# Fitting a nanobody to the basic strands of an HU-family DNA-binding protein

A binder for this site must satisfy several kinds of chemistry at once. Lysines and arginines crowd the target's strands and call for acidic partners, yet a few acidic residues sit among them and call for the opposite. Between the charges lie small hydrophobic patches that reward close packing. A side chain that suits one spot may be a poor neighbour a few ångströms away.

The target is a bacterial HU family DNA-binding protein, one of the small basic proteins that help to organise the bacterial chromosome. The binder is a nanobody, numbered sequentially along the chain shown. Every structure and every effect on binding described here comes from a prediction model; none was measured at the bench.

Target sequence: MNKGDLINKIAESAKITKAQATDALNAVLDGINGELKSGGKVTLIGFGTFSVSVREARTGRNPQTGASIKIGAKKVVKFKPGKELSDSVN

Starting nanobody: EVQLVESGGGLVQAGGSLRLSCAASGFDFEIYPMTWYRQAPGKEREWVAAIDSDGTTDYADSVKGRFTISRDNSKNTVYLQMNSLKPEDTAVYYCNVLLLTRGGRIAAYWGQGTQVTVSS

Structure prediction before any mutation:
């Protein structure tokens, strides 16, 4: 199932046009993207939480001492399923 | 307030074992990777081991096969099991986290450290 399939499902279930369903889904995705970029979280009750964590990108070596060093940091988007969603697949 | 508190350090003979703990508070522990560093006298602080939120681990070559990092999200705690200890492992051990702050900036937080001393 892709984005287009979800748009069709929204349009049929909500009895709106595909154009209206497209605009609605894009607004949701843009809202999530924008909040995550600003360091916030998006919580959808009964579904789950989108958030951003930070991890080291890789481990390197100091070429003069041989000591292990951290090289870089990377933001990683995370989704934590809520209990209702997690239980629904079991 | 972000707090990281290391414990479990001490004096141990070469070949011995210690388990370090880092109790974390003030942030959403379960979504962030946690990292152990160490600093031996007269040396730069060095990276030791890391564990991601999904349990994926990575180790410095000097400790692979001897050290095991783990986490318990129910206790907001990360552990470092150190086996087959060598005098070269003598250092202050620190836990560390990188957090995403308001405005999308990355900030580093450190504990005060726990001393590990390995006698020959």

In the starting model, binder residues D28, E30 and D52 formed salt bridges with target residues K41, K80 and R55/K78. CDR3 residues L98, L100 and I106 supplied hydrophobic contact around the target's V52, V54 and K75. Each design below changed the template, meaning the best predicted binder up to that point.

## CDR1 and CDR2 over the basic strands

The first design carried the mutation Y32L in CDR1. It was predicted to be harmless, neither better nor worse, and the template stayed as it was. Y32 had used its side chain to hydrogen-bond to the backbone of the target's V52 and had rested against S53. Leucine cannot make that hydrogen bond, but the model gave no dependable placement for the variant, so the contacts do not show what compensated.

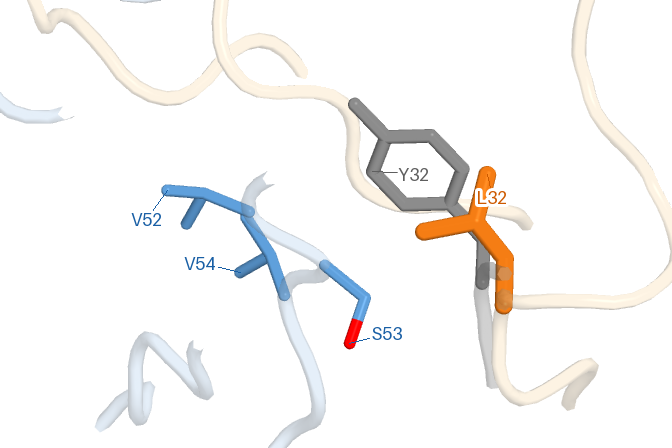
Y32L in close-up, with the old side chain in gray, the new one in orange and target residues V52, S53 and V54 in blue. The close-ups each come from a single predicted structure, whose polar contacts are dashed; the discussion ignores those that don't recur across predictions.

Next came D52V+D58N, both in CDR2. The pair made a poorer predicted binder and was dropped. D52 had bridged the target's R55 and K78, while D58 had only light contact with T59. Each mutation removed a negative charge facing a basic surface, a plausible reason for the loss, though the variant's own contacts could not be read and the two changes were not separated.

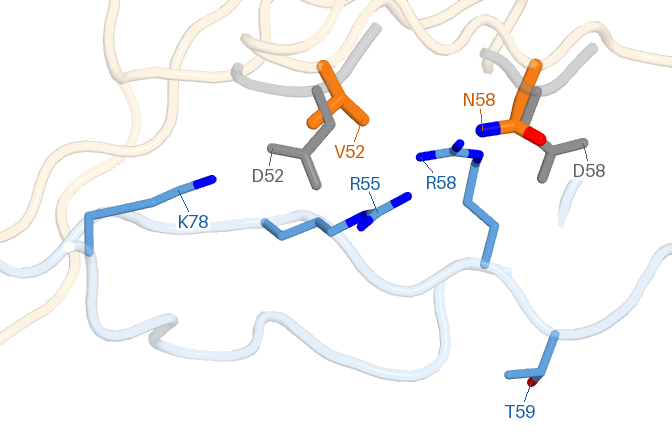
D52V+D58N in close-up, with target residues R55, R58, T59 and K78.

E30D+D52E swapped acid for acid at two positions. The modelled interaction was essentially unchanged, and the template was kept. D30 held the same contact and salt bridge with the target's K80 that E30 had made. E52 kept its salt bridge with R55 but lost the one with K78. Preserving the negative charge at both sites probably explains why so little changed.

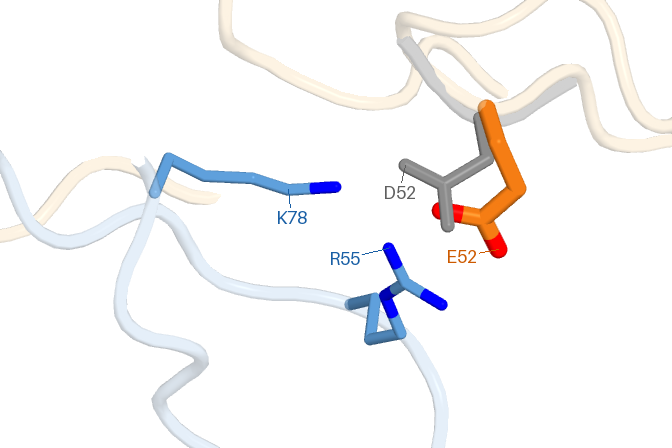
D52E in close-up, with target residues R55 and K78.

P33I, in CDR1, was predicted to be harmful, so the template again stood. P33 had lain against the target's V54 and R55. Isoleucine is larger and just as nonpolar, but the model could not place this variant reliably, and the contacts offer no explanation.

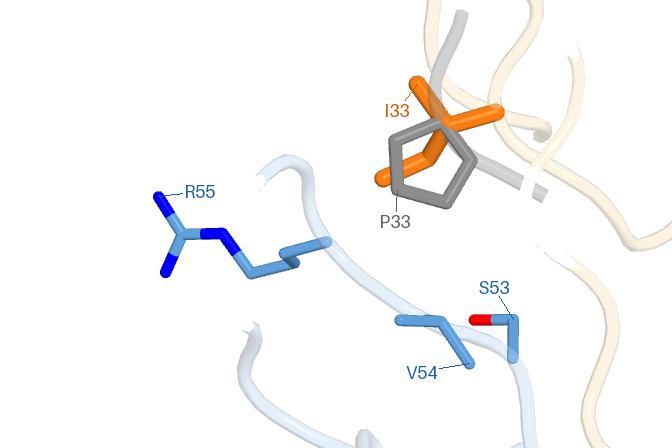
P33I in close-up, with target residues S53, V54 and R55.

P33R+D52W put a positive charge in CDR1 and removed a negative one from CDR2. It was inferior by the score and was not carried forward. Again no trustworthy pose emerged. Tryptophan cannot replace D52's salt bridges to the target's R55 and K78, which may account for some of the loss, but the share due to R33 is unknown.

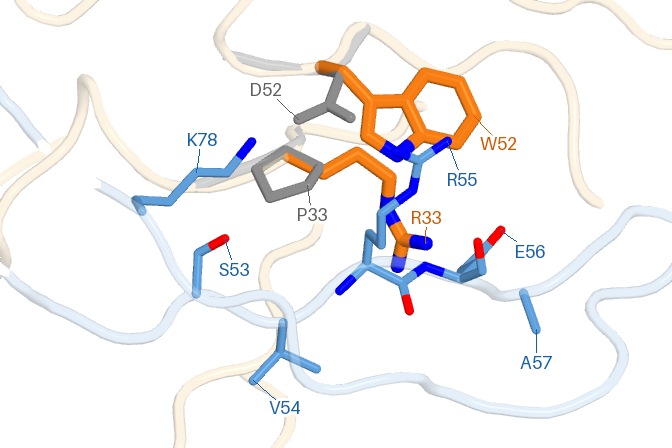
P33R+D52W laid onto the earlier design's pose, with target residues S53, V54, R55, E56, A57 and K78.

E30D+P33R kept D52 in place. This combination was a better predicted binder and became the new template. D30 preserved the contact and salt bridge with the target's K80. R33 sat close to R55, a like charge, but also formed a salt bridge with E56, the likeliest source of the gain. Elsewhere, binder W47 now touched E56 and R58, and D58 bridged R55, while Y32 lost its hydrogen bond to V52. E30D had looked neutral alongside D52E, which points towards R33 without proving its role.

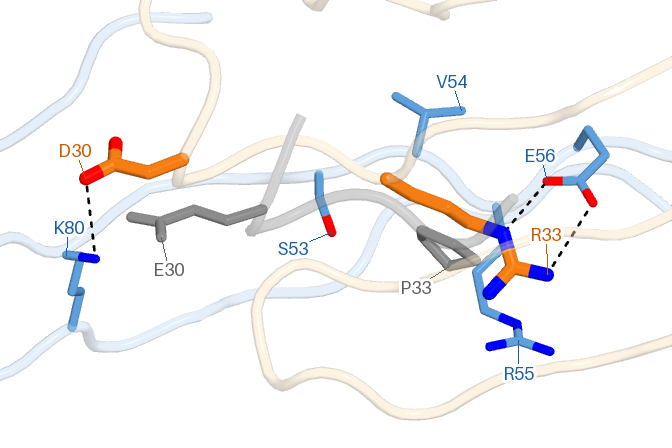
P33R+E30D in close-up, with target residues S53, V54, R55, E56 and K80.

## CDR2 and the far end of CDR3

A50L+I106V altered one residue in each loop. The modelled interaction got weaker, and the template was retained. A50 had made slight contact with the target's E56; L50 instead grazed K70. V106 still met V54 but exchanged K75 for A73. The binder's R33 and W47 both lost packing against E56, and W47 lost its hydrogen bond there too. Valine's smaller side chain may fill the site less well, but the two mutations cannot be told apart.

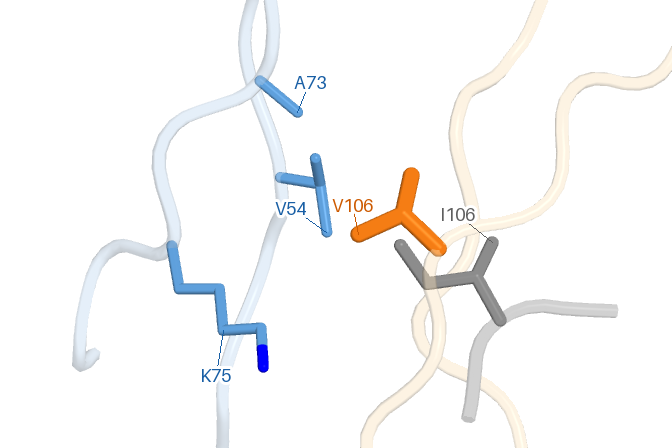
I106V in close-up, with target residues V54, A73 and K75.

D54Y, in CDR2, was predicted to be harmful and was set aside. D54 had no lasting contact with the target, whereas Y54 settled against K78. An added contact therefore did not mean a better design. One inference is that losing a negative charge near a basic surface cost more than the tyrosine returned.

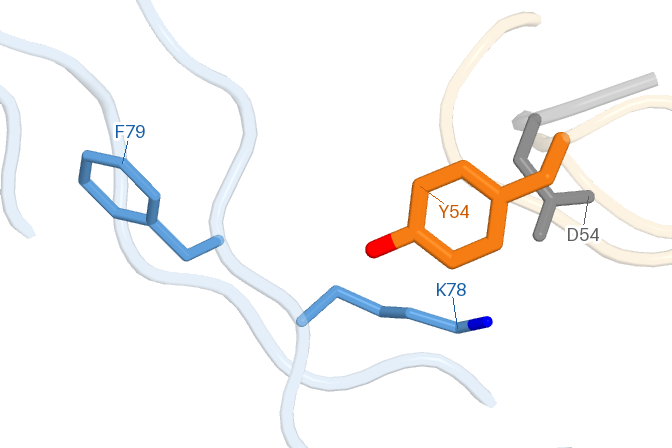
D54Y in close-up, with target residues K78 and F79.

I106K placed a charge where CDR3 had been hydrophobic. It was a poorer predicted binder, leaving the template unchanged. I106 had packed against the target's V54 and K75; K106 kept only V54. Lysine beside a lysine is a poor match in charge, which probably contributed. New contacts from D58 to R58 and from L100 to V54 did not make up the difference.

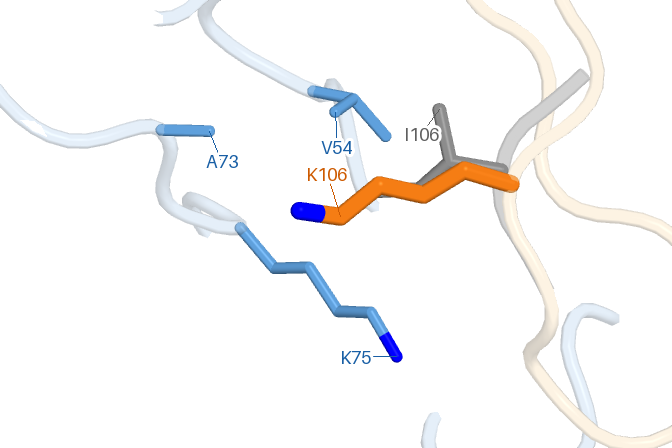
I106K in close-up, with target residues V54, A73 and K75.

## The centre of CDR3 and the edge of CDR1

L100W replaced an aliphatic CDR3 side chain with a large aromatic one. It was superior by the score and became the template. W100 kept L100's packing against the target's G39, V52 and K75, and its side chain added a hydrogen bond to the backbone of L36. That extra polar contact, on top of the retained packing, is a reasonable explanation. It outweighed the loss of G104's backbone hydrogen bond to K75 and of I106's contact with the same lysine.

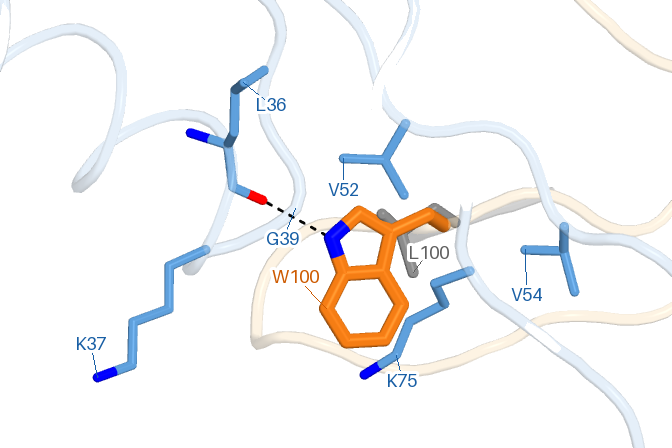
L100W in close-up, with target residues L36, K37, G39, V52, V54 and K75.

I31L was a subtle mutation in CDR1, exchanging one branched aliphatic side chain for another. It was predicted to be helpful and was carried forward. Both I31 and L31 lay against the target's K80, so the listed contacts do not explain the improvement.

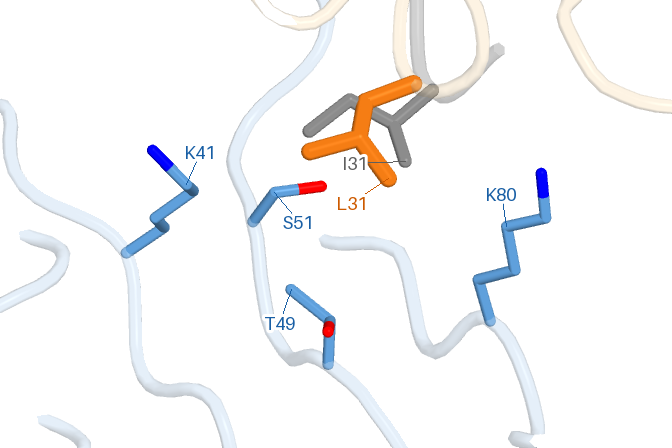
I31L in close-up, with target residues K41, T49, S51 and K80.

## CDR3 in partnership with CDR1

L98Y introduced an aromatic ring and a hydroxyl into CDR3. On its own, it was predicted to be severely harmful, and the template kept L98. That leucine had packed against the target's V54 and E56. The variant had no reliable pose, so the contacts cannot say why tyrosine failed here.

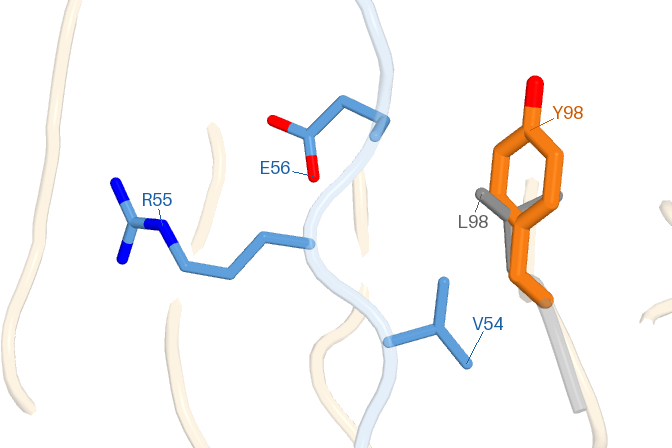
L98Y laid onto the earlier design's pose, with target residues V54, R55 and E56.

T101H+R102L changed two adjacent CDR3 residues. The result was a far poorer predicted binder, and neither mutation was kept. T101 had only light contact with the target's S38 and G39, but R102 had formed a salt bridge with E35, which leucine cannot do. The binder's whole pose shifted, and both new side chains ended up without steady contact. Losing the salt bridge is the likelier cause, though the pair was never separated.

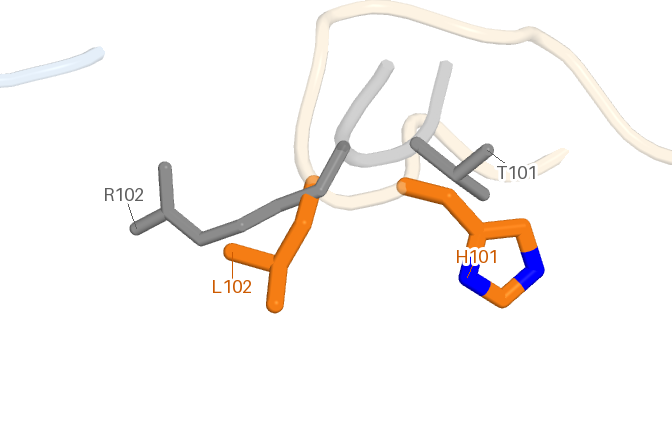
T101H+R102L, with the old binder laid onto the new pose and no target residue close enough to be drawn.

Y32N+L98Y returned to tyrosine at 98, now with a smaller residue at 32. This design was a better predicted binder and became the template. Y98 kept the contacts with the target's V54 and E56 and added A57 and A73. N32, like Y32, made only light contact. Since L98Y alone had fared so badly, Y98 evidently depended on the change at 32 in these models, perhaps because asparagine takes up less space. D30, Y37 and D52 also gained polar contacts with K80, A57 and K78.

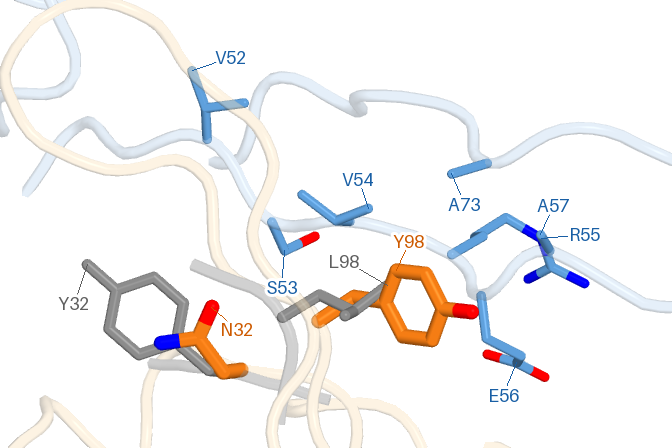
L98Y+Y32N in close-up, with target residues V52, S53, V54, R55, E56, A57 and A73.

## Around E56 and back through CDR3

T35S+T101I made two modest changes. The prediction barely moved, and the template stayed. S35 kept the hydrogen bond to the target's E56 but lost the packing, consistent with serine having a hydroxyl but no methyl group. I101 touched S38 and G39 as lightly as T101 had.

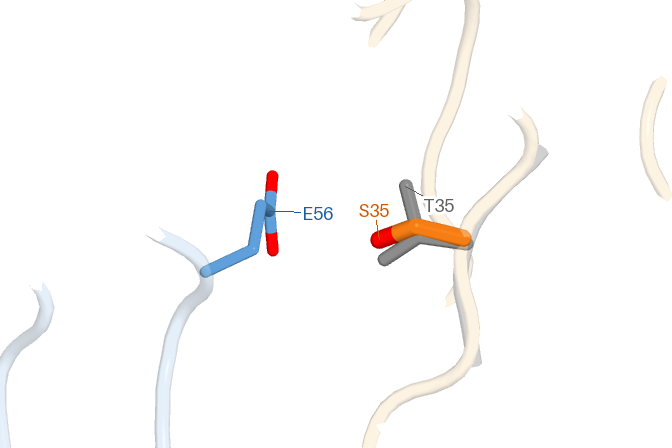
T35S in close-up, with target residue E56.

R33E reversed the charge in CDR1. It was predicted to be severely harmful, and R33 remained. E33 found a salt bridge with the target's R58 and still lay against R55, but the bridge to E56 was gone. An acid near E56 probably faces repulsion. The binder's T35 also lost its contacts with E56, and Y37 its hydrogen bond to the backbone of A57.

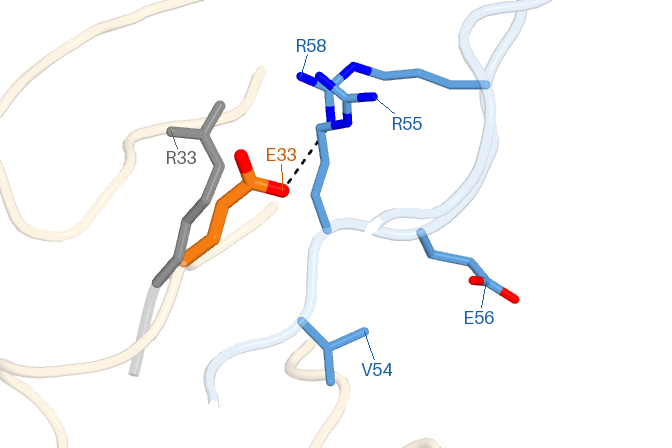
R33E in close-up, with target residues V54, R55, E56 and R58.

Y98P+T101I was inferior by the score, so the template held. P98 still met the target's V54 and E56 but lost A57 and A73, as expected of a smaller, non-aromatic side chain. I106 also lost A73 and K75. T101I had looked harmless alongside T35S, so suspicion falls on Y98P, though it was not tested alone.

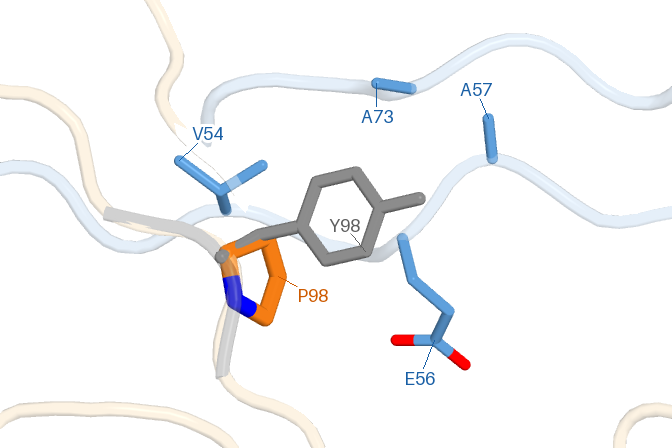
Y98P in close-up, with target residues V54, E56, A57 and A73.

R33T+W100Y weakened the modelled interaction dramatically and was rejected. Y100 closely reproduced W100's contacts, including a side-chain hydrogen bond to the backbone of the target's L36. T33, by contrast, only grazed V54, R55 and E56, and its lack of charge rules out a salt bridge. That makes R33T the likelier culprit, but the pairing leaves room for doubt.

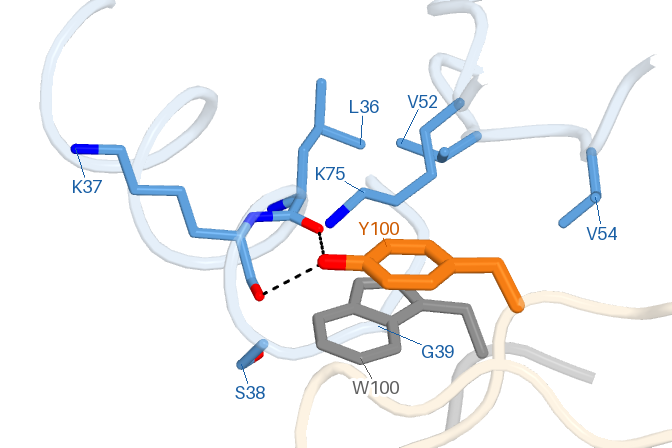
W100Y in close-up, with target residues L36, K37, S38, G39, V52, V54 and K75.

## The assembled interface

The best predicted binder was the Y32N+L98Y design, which also carried E30D, P33R, L100W and I31L from earlier rounds. It was far superior to the starting nanobody by the score, and its interface was modelled with confidence.

Final nanobody: EVQLVESGGGLVQAGGSLRLSCAASGFDFDLNRMTWYRQAPGKEREWVAAIDSDGTTDYADSVKGRFTISRDNSKNTVYLQMNSLKPEDTAVYYCNVYLWTRGGRIAAYWGQGTQVTVSS

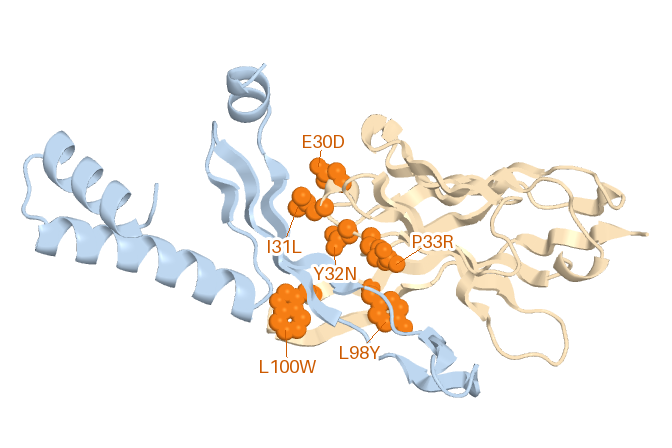
The whole final complex, with the target in pale blue, the binder in pale orange and the side chains that differ from the start as orange spheres.

## What this target wants from a binder

The predictions favor matching charge residue by residue. Position 30 should be acidic to meet K80, and aspartate or glutamate served. Position 52 should also stay acidic for R55 and K78; both designs that removed its charge fared worse, though each carried a second mutation. Position 33 favors arginine, which reaches E56 despite R55 nearby. Glutamate there was strongly disfavored, and isoleucine was also worse. R102 is worth keeping for E35.

CDR3 should supply bulk around V52, V54, A73 and K75. Tryptophan suits position 100, and isoleucine is the safest choice at 106, where lysine was worse and valine, tested only with A50L, did not help. Tyrosine at 98 paid off only with asparagine at 32, so those two belong together. Leucine at 31 was favored for reasons the contacts do not reveal.

What to avoid is a charge placed beside its like with no opposite partner, the loss of acids facing the basic strands, and the assumption that one more contact means tighter predicted binding.